Side chains at the interface of an antibody Fv and a bacterial ferredoxin

The target is the ferredoxin subunit of a bifunctional 3-phenylpropionate/cinnamic acid dioxygenase from Pseudonocardiaceae: MIRLCSVDDIPAGEGLRVLAPTPLAVFQVEGEVFVIDDACSHQAASLSDGYLEGCWVECPLHEAFFSLRTGEPSGPPAKKPVRTYPAMVSDGAVYAEITVDAGVAAVDQVAVA

The starting binder is an antibody Fv: VH: QVQLQESGPGLVKPSETLSLTCTVSGFSVSKSKWHWVRQAPGKGLEWLGVILGKGGADYNTPFTSRLTISVDTSKNQFSLKLSSVTAADTAVYYCARRTPDILKHWGQGTLVTVSS VL: EIVLTQSPDFQSVTPKEKVTITCRASQSIRSSLHWYQQKPDQSPKLLIKLASTLLSGIPSRFSGSGSGTDFTLTINSLEAEDAATYYCQQRYSRPYTFGQGTKLEIK

In silico complex, binder last:
């Protein structure tokens, strides 16, 4: 489990972008935390800048909602889900299970700009 | 519960600017995408455009030169301005909110008549 | 721009009958087709999203089908309250467009 942020860092009704090592979007909805890839799978856009509706986030630029629970899109035009990560809160901090690619995990993790 | 209410002048003279405001209650205007749709008397629905609550708008092709949609977060409102109006712009104007259920939340609509 | 053509424009119907309304898109929109109901002096009400998904609170007599270019709204056993104008809308690509509408009246 990797520490992503403080729970208090998550804006009410909005997402928080965290680099770990890829960009992730962190949300809190009714006390439950969610962690997904920040990149919209439909088109390049940041889901942490997206619009929340319950446990759905709408891509800021396109007609695509994604489930915070499953990453599945609400329907066309979006086709591909976004990745979700198991997350928990411990001592006021958000932790998530982040799987790194085999080529990165062996030695060190380098942030890609 | 989310409510939308259109307001503005019901009568606008030809060549002038039609100006409408949608007041949002029960939800922050900055946290959604907002649409304008109109309906000429006895005619079908016509999509005008969308504005992102955090700024940025996109307009239906015939309106790109005449239409401006804007957001006022301090008043929790978004607005429409349509310049150089003619009788063809006479319609009921609706505001609506984008949700996972497409356009589920609509205002009641306001009739704007373009007449001298 | 994607043109949606509805058929029929108007239909006079008897309660309890099955009613079928079609919507044809000028190009494939996959399943990005939505059905609205509008009663006189009211705002549109969404009935069906994504061609076939019935919204919560909409009576089960309503159903939708289709994909690609050809779509159908069906009312299995028409009720008097279903007298309205029905619109299809595509949201596959901007500009978003509506069909011209189908008006249902009770005989």
């Amino acid at each position: 489990m990797i520490r992503l942020c403080s729970v208090d860092d998550i804006p009410a009704g909005e997402g928080l972008r965290v680099l770990a090592p890829t960009p992730l979007a962190v949300f809190q909805v009714e006390g439950e935390v969610f962690v997904i890839d920040d990149a919209c799978s439909h088109q390049a856009a940041s889901l942490s800048d997206g619009y929340l509706e319950g446990c759905w986030v709408e891509c800021p630029l396109h007609e695509a909602f994604f489930s915070l629970r499953t990453g599945e899109p609400s329907g066309p035009p979006a086709k591909k889900p976004v990745r979700t990560y198991p997350a928990m809160v411990s001592d006021g901090a958000v932790y998530a299970e982040i799987t790194v690619d085999a080529g990165v995990a062996a030695v060190d993790q380098v942030a890609v700009a | 519960q989310v409510q939308l209410q259109e307001s503005g002048p019901g009568l606008v003279k030809p060549s002038e600017t039609l100006s409408l405001t949608c007041t949002v209650s029960g939800f922050s205007v900055s946290k959604s995408k907002w649409h304008w749709v109109r309906q000429a008397p006895g005619k079908g629905l016509e999509w005008l455009g969308v504005i992102l609550g955090k700024g940025g708008a996109d307009y239906n092709t015939p309106f790109t030169s005449r239409l401006t949609i804007s957001v006022d977060t301090s008043k929790n409102q978004f607005s429409l301005k349509l310049s150089s109006v003619t009788a063809a712009d006479t319609a009921v104007y609706y505001c609506a909110r984008r949700t996972p259920d497409i356009l589920k939340h609509w205002g009641q609509g306001t009739l704007v008549t373009v007449s001298s | 721009e994607i043109v949606l053509t509805q058929s029929p424009d108007f239909q006079s119907v008897t309660p309890k009958e099955k009613v079928t309304i079609t919507c044809r898109a000028s190009q494939s929109i996959r399943s990005s087709l939505h059905w609205y109901q509008q009663k006189p002096d009211q705002s549109p009400k969404l009935l069906i999203k994504l061609a076939s998904t019935l919204l919560s609170g909409i009576p089960s007599r309503f159903s939708g089908s289709g994909s690609g270019t050809d779509f159908t709204l069906t009312i299995n056993s028409l009720e008097a309250e279903d007298a309205a104008t029905y619109y299809c809308q595509q949201r596959y690509s901007r500009p978003y467009t509506f069909g011209q509408g189908t008006k249902l009246e009770i005989k």

Binder residues carry H: for the heavy chain or L: for the light chain, and target residues have no prefix. Numbering runs sequentially along each chain. Every structure here is computed, and every verdict on binding comes from a prediction rather than a measurement.

The site is mostly strands and loops. It offers acidic side chains (E14, D49, E53, E58, E63), aromatic rings (Y51, W56, F65), exposed backbone, and a loop from S74 through P76 and P77 to K79. Each round makes one or more swaps in the template, meaning the best design so far.

Round 1 pairs H:R97S with L:R94N. H:R97, in CDR-H3, forms a salt bridge with E53, while L:R94, in CDR-L3, only brushes L61. The predicted call: far worse, so the template stays. The variant cannot be placed reliably on the target. Serine cannot keep the salt bridge, which is a plausible cause, but either swap could contribute.

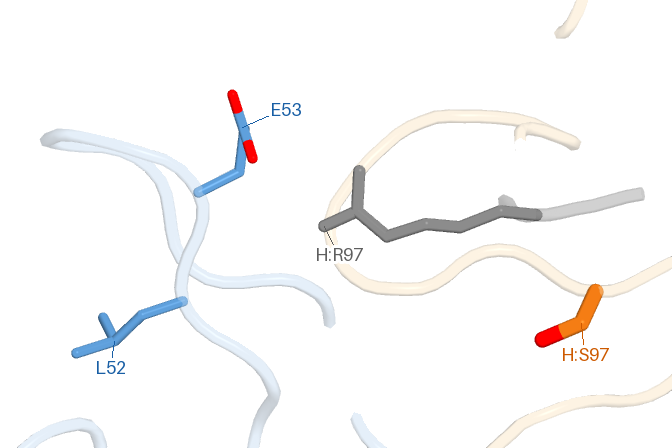
H:R97S beside L52 and E53, with the old side chain gray, the new one orange and target residues blue, as in all the close-ups. Throughout, dashed lines are the polar contacts of just the one model drawn; the text goes by what most predictions agree on, which may be fewer bonds.

Round 2 is H:K33Y, in CDR-H1. The lysine lies against Y51, E58 and P60, forms a salt bridge with E58, and hydrogen-bonds to the backbone of C59 and H62. Predicted affinity goes down sharply, and no trustworthy complex emerges. A lysine tip can serve a carboxylate and backbone carbonyls at once, which a bulky, neutral ring probably cannot.

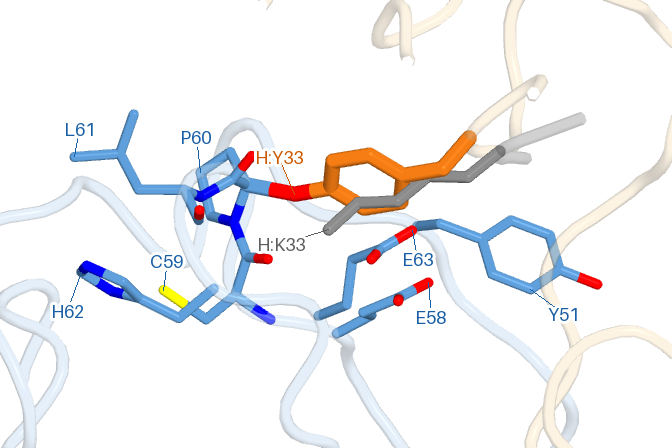
H:K33Y with Y51 and the stretch from E58 to E63.

Round 3 combines H:S30F and H:R98W. H:S30, in CDR-H1, grazes Y51. H:R98, in CDR-H3, forms salt bridges with E58 and E63 and rests against E63 and F65. I'd call the pair a predicted loser for binding, with its position on the target left uncertain. Removing a positive charge from between acidic residues looks costly, though the new phenylalanine may share the blame.

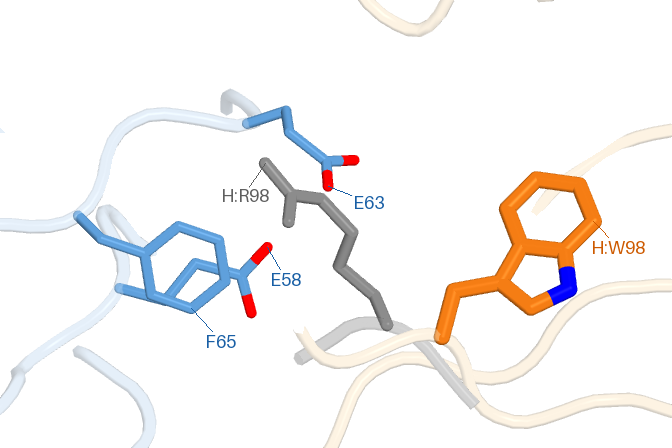
H:R98W with E58, E63 and F65.

Round 4 tries H:K33R, at the lysine that joins E58 to the backbone of C59 and H62. When this swap enters the template, predicted binding is weakened, and there are no dependable contacts to read. The loss is smaller than with tyrosine. This suggests that charge helps, but that the spot also selects for lysine's compact tip over arginine's broad one.

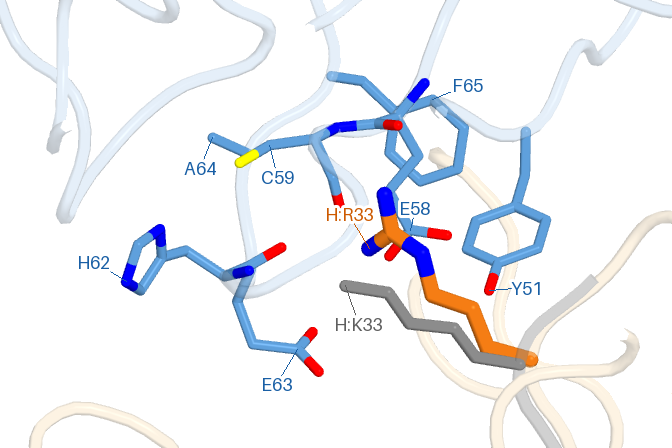
H:K33R laid onto the template's pose, near Y51, E58, C59, H62 and E63.

Round 5 makes H:R97Q alone, replacing the partner of E53. One would expect this variant to bind far more weakly than the template. Its placement is unresolved. Glutamine is fairly long and polar but neutral, so this result and round 1 both point to a need for positive charge within reach of E53.

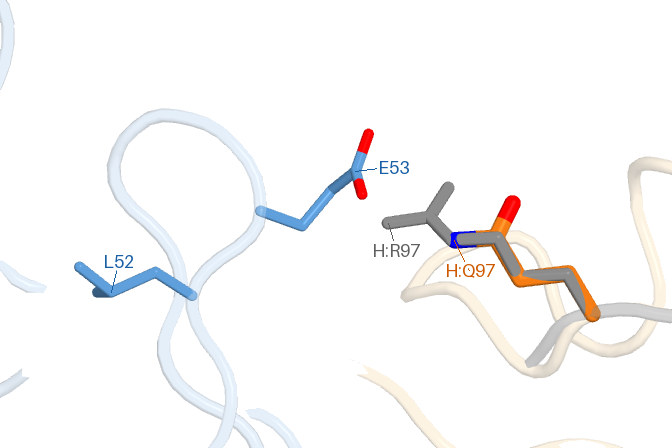
H:R97Q laid onto the template's pose, beside L52 and E53.

Round 6 is H:F27L, at a CDR-H1 residue in marginal contact with L52 and E53 of the target. The computed call: about the same, and the template is kept. The leucine makes no lasting contact. Elsewhere H:K31 gains a salt bridge with E14, and H:H35 and H:L52 reach E63, while H:K54 lets go of Y51 and H:R98 loses its bridge to E58. These changes may roughly cancel.

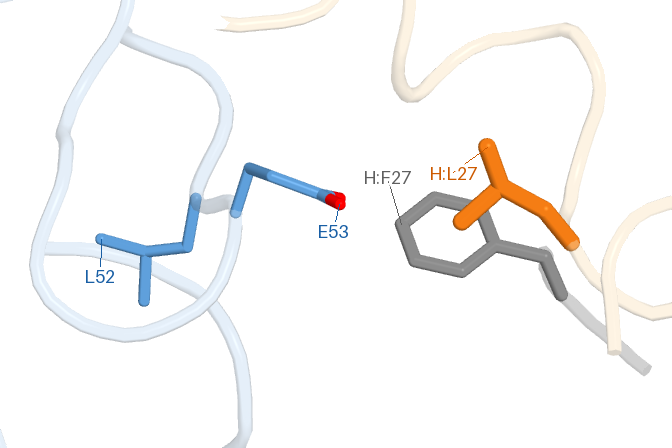
H:F27L beside target residues L52 and E53.

Round 7 tests L:R94G, at the arginine that only brushes L61. Predicted affinity goes down, and the model settles on no clear arrangement. So faint a contact does not explain the loss. Glycine may loosen CDR-L3, or the charge may matter near this acidic surface, and the asparagine of round 1 removes that charge too.

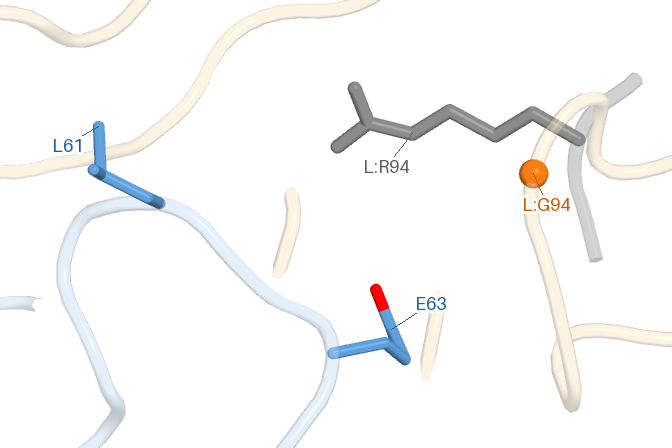
L:R94G with L61 and E63.

Round 8 is H:S32M, in CDR-H1, where serine just reaches Y51. I'd call it a heavy loser for predicted binding. There is no reliable complex to inspect, but the position is next to H:K33, and a long side chain may crowd that closely fitted region. Little contact need not mean spare room.

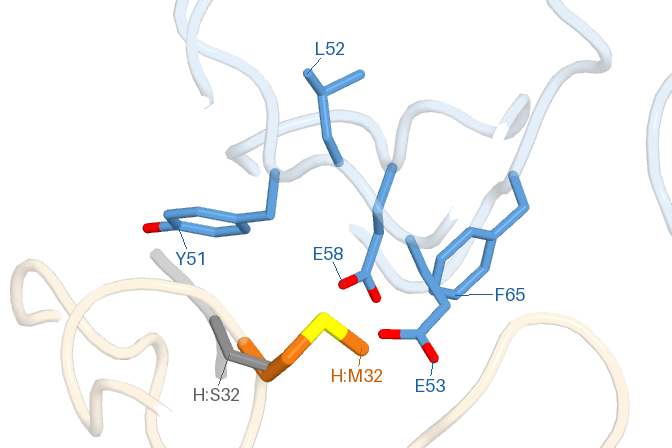
H:S32M with target residues Y51, L52, E53, E58 and F65.

Round 9 is H:T99I, in CDR-H3, where threonine lightly touches F65. With this swap in the template, modelled binding is improved, and the variant becomes the new template. Isoleucine lies against E53. In addition, H:D101 gains a hydrogen bond to S74 and L:R94 a salt bridge with E63, while L:R30 loses its hydrogen bond to the P77 backbone. Isoleucine keeps threonine's branched shape and adds nonpolar surface, which probably seats the loop better.

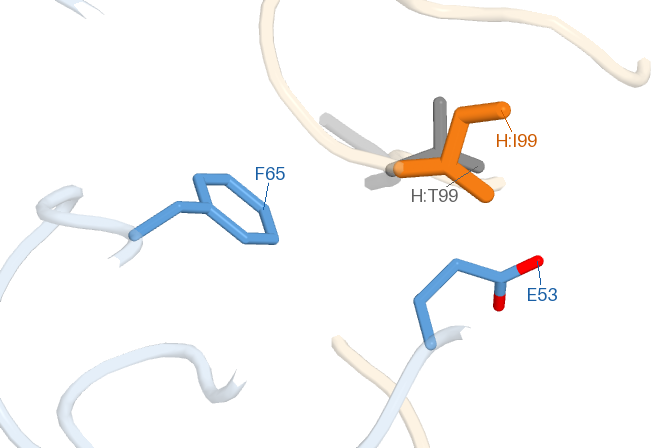
H:T99I with E53 and F65.

Round 10 combines H:K54V and H:D101Y. H:K54, in CDR-H2, hydrogen-bonds to the D49 backbone, lies against Y51 and bonds to it through its own backbone. H:D101, in CDR-H3, touches S74 and hydrogen-bonds to it. One would expect much weaker binding than the template's, and the variant finds no convincing placement. Valine has no polar tip to offer D49 and tyrosine is much larger than aspartate, so either could be responsible.

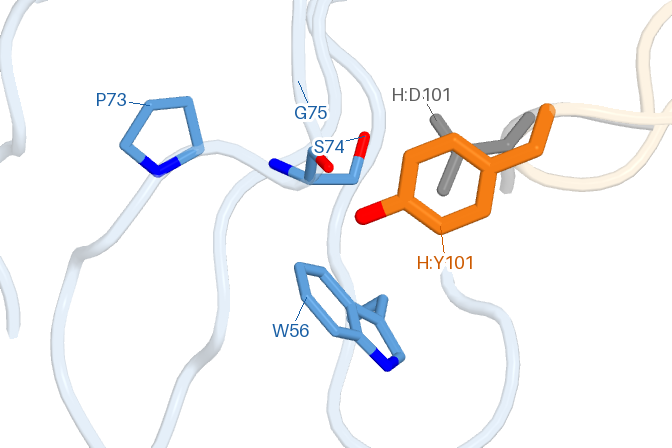
H:D101Y laid onto the template's pose, near W56, P73, S74 and G75.

Round 11 pairs H:K54R with L:R91L. H:K54 holds D49 and Y51 as before. L:R91, in CDR-L3, bridges to E63 in the starting design but only grazes P77 in this template. The predicted call: better, and both swaps are carried forward. H:R54 forms a salt bridge with E14, hydrogen-bonds to the backbone of D49 and G50, and stays against Y51, whereas L:L91 scarcely meets E63. H:K33 also gains a bond to the P60 backbone, and L:R30 recovers its bond to P77. Arginine's reach and extra hydrogen-bond donors offer a likely explanation, but neither swap is tested alone.

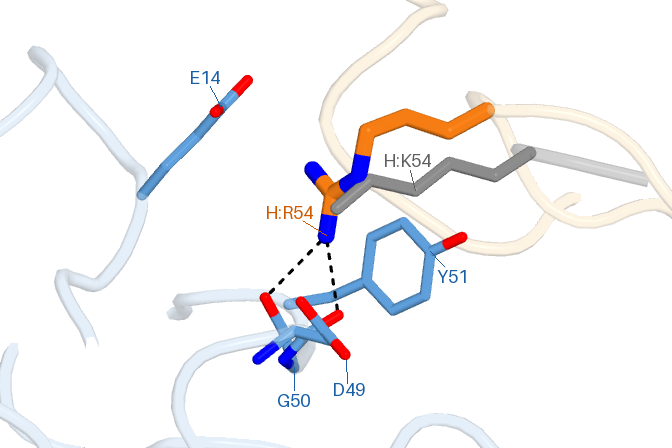
H:K54R with E14, D49, G50 and Y51.

Round 12 is L:S32K, in CDR-L1, where serine sits against P76. Predicted affinity falls steeply. The lysine hydrogen-bonds to the S74 backbone and the binder shifts on the target. H:H35 gains a bond to E63, but H:K31 loses A12 and H:K33 loses its hold on P60. The long side chain seems to be accommodated at the expense of heavy-chain contacts, so a new hydrogen bond has to be judged against the whole interface.

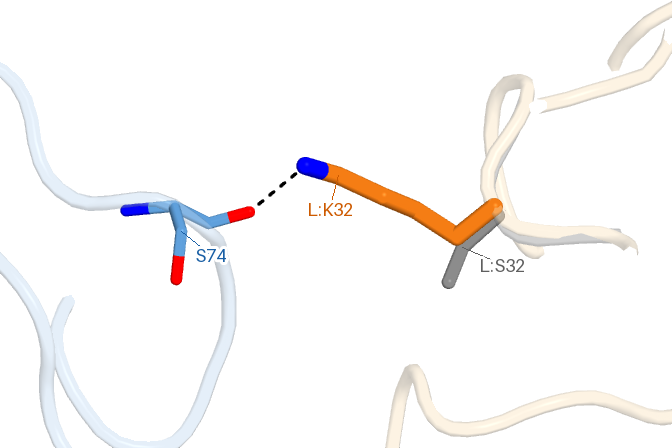
L:S32K beside S74, with the template laid onto the variant's pose.

Round 13 makes H:P100S and L:R30I. H:P100, in CDR-H3, nestles against E53, W56 and F65. L:R30, in CDR-L1, touches P76 and the like-charged K79 and bonds to the P77 backbone. I'd call this pair a loser by a wide margin in the prediction, with no credible binding geometry. Serine would give up proline's rigidity and its fit against the aromatic rings, though that cannot be separated from the light-chain swap.

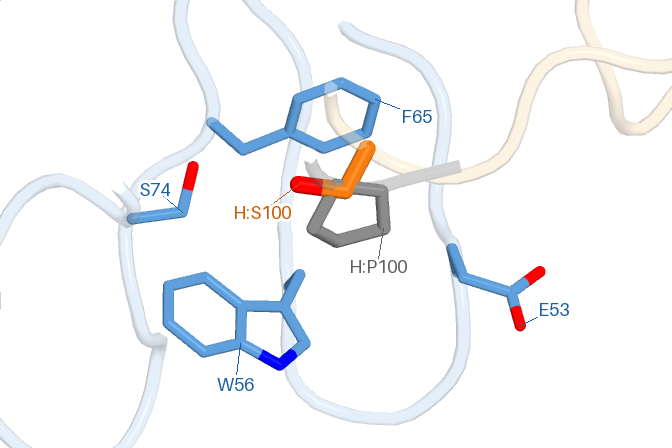
H:P100S laid onto the template's pose, with E53, W56, F65 and S74.

Round 14 tries H:R98Y. In this template the arginine rests against E63 and F65. When tyrosine is introduced, predicted binding is greatly weakened and the complex is poorly defined. A ring might seem a good neighbor for F65, but like the tryptophan of round 3 it offers no positive charge to the nearby glutamates, which may matter more.

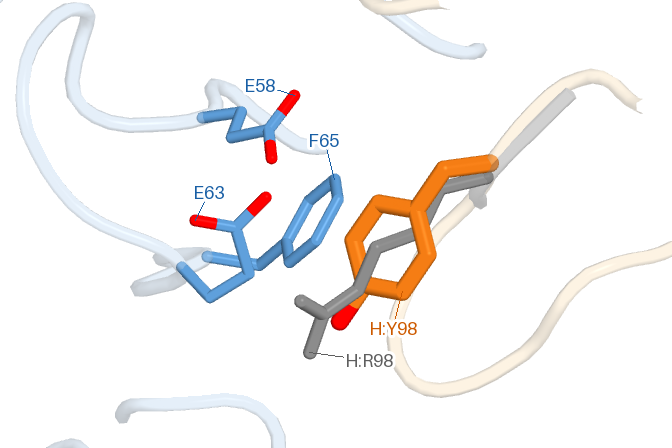
H:R98Y with E58, E63 and F65.

Round 15 combines H:D101Y with L:Y92F. The aspartate bonds to S74, and L:Y92, in CDR-L3, lies across P76 and P77. One would expect this variant to bind more weakly than the template. H:Y101 still touches S74 but without the hydrogen bond, and L:F92 keeps only P76. H:K33 loses its bond to the P60 backbone, and L:R30 loses both P77 and K79. Each swap appears to thin the contact with the target's proline loop, in unknown shares.

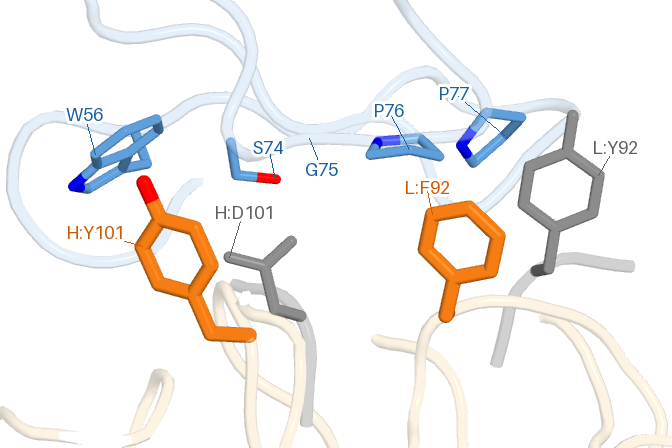
H:D101Y and L:Y92F with W56 and the stretch from S74 to P77.

Round 16 puts H:D101F and L:Y92W at the same positions, the partners of S74 and of P76 and P77. The modelled call: far worse. H:F101 touches S74 without bonding, and L:W92 has no stable contact. H:K31 trades A12 for a salt bridge with E14, and H:K33 comes away from P60. Tryptophan may be too large to lie on the prolines, and the S74 hydrogen bond is again missing, so both swaps are suspects.

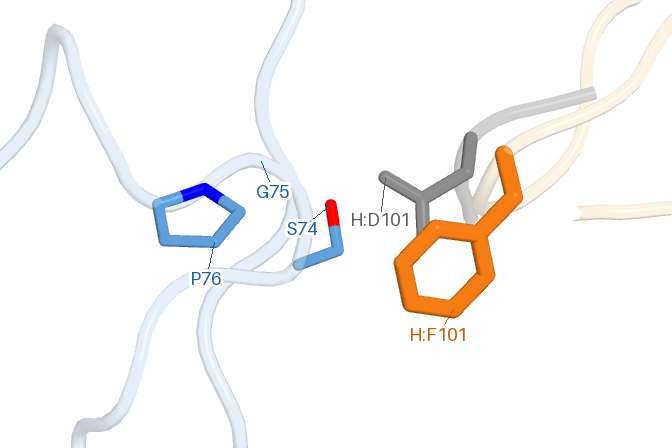
H:D101F with S74, G75 and P76.

Round 17 is H:R98V, again at the arginine against E63 and F65. Predicted affinity goes down a long way, and the binder's position is unclear. A small nonpolar residue fares poorly just as the aromatic ones do, so excess bulk is unlikely to be the whole story. The position probably needs length and positive charge.

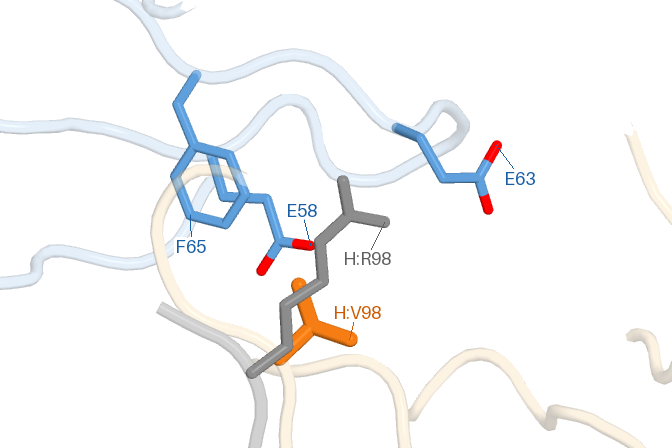
H:R98V with E58, E63 and F65.

Round 18 is L:R30E. The arginine touches P76, hydrogen-bonds to the P77 backbone and lies against K79, which shares its charge. I'd call this swap a predicted winner for binding, and it joins the template. Glutamate gives up the backbone bond, keeps P76 and forms a salt bridge with K79. Turning a repulsion into an attraction is the likely reason for the gain.

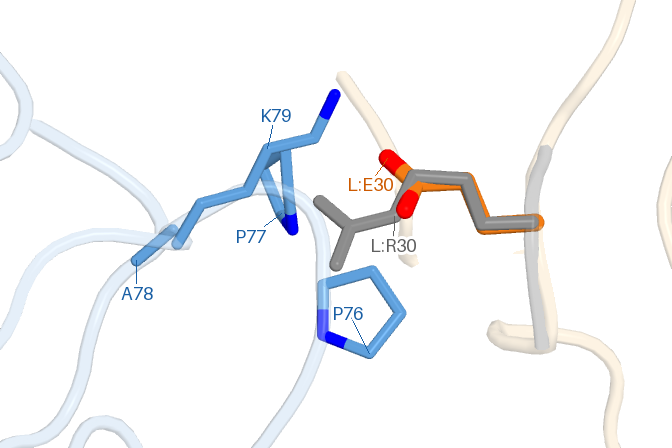
L:R30E with P76, P77, A78 and K79.

The best design overall carries H:T99I, H:K54R, L:R91L and L:R30E: VH: QVQLQESGPGLVKPSETLSLTCTVSGFSVSKSKWHWVRQAPGKGLEWLGVILGRGGADYNTPFTSRLTISVDTSKNQFSLKLSSVTAADTAVYYCARRIPDILKHWGQGTLVTVSS VL: EIVLTQSPDFQSVTPKEKVTITCRASQSIESSLHWYQQKPDQSPKLLIKLASTLLSGIPSRFSGSGSGTDFTLTINSLEAEDAATYYCQQLYSRPYTFGQGTKLEIK

It is predicted to bind far better than the start, although its modelled interface is only moderately confident.

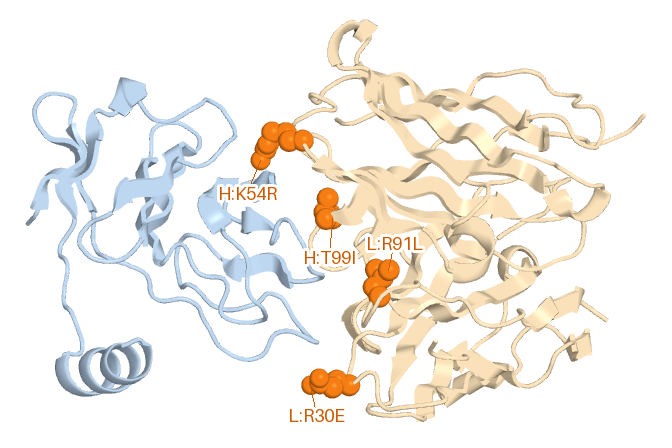
The whole final complex, with the target pale blue, the binder pale orange and side chains that differ from the start as orange spheres.

For this target, the predictions favor positive side chains facing the acidic residues: lysine at H:33 for E58 and the nearby backbone, arginine at H:97 for E53, and arginines at H:98 and L:94 for E63. Arginine at H:54 reaches E14 and the backbone of D49 and G50, though its benefit is seen only together with leucine at L:91. Charge matching is local, since opposite K79 the preference at L:30 is glutamate.

Around these charges, the favored design sets isoleucine at H:99 against E53, proline at H:100 against W56 and F65, and tyrosine at L:92 across P76 and P77. Aspartate at H:101 hydrogen-bonds to S74, and tyrosine at L:96 to E63. The evidence for H:100, H:101 and L:92 comes from paired swaps, and L:96 is untested.

The predictions argue against neutral replacements at H:33, H:97, H:98 and L:94, and against even arginine at H:33. They also disfavor long side chains in place of the serines at H:32 and L:32 and, more tentatively, aromatic rings at H:101.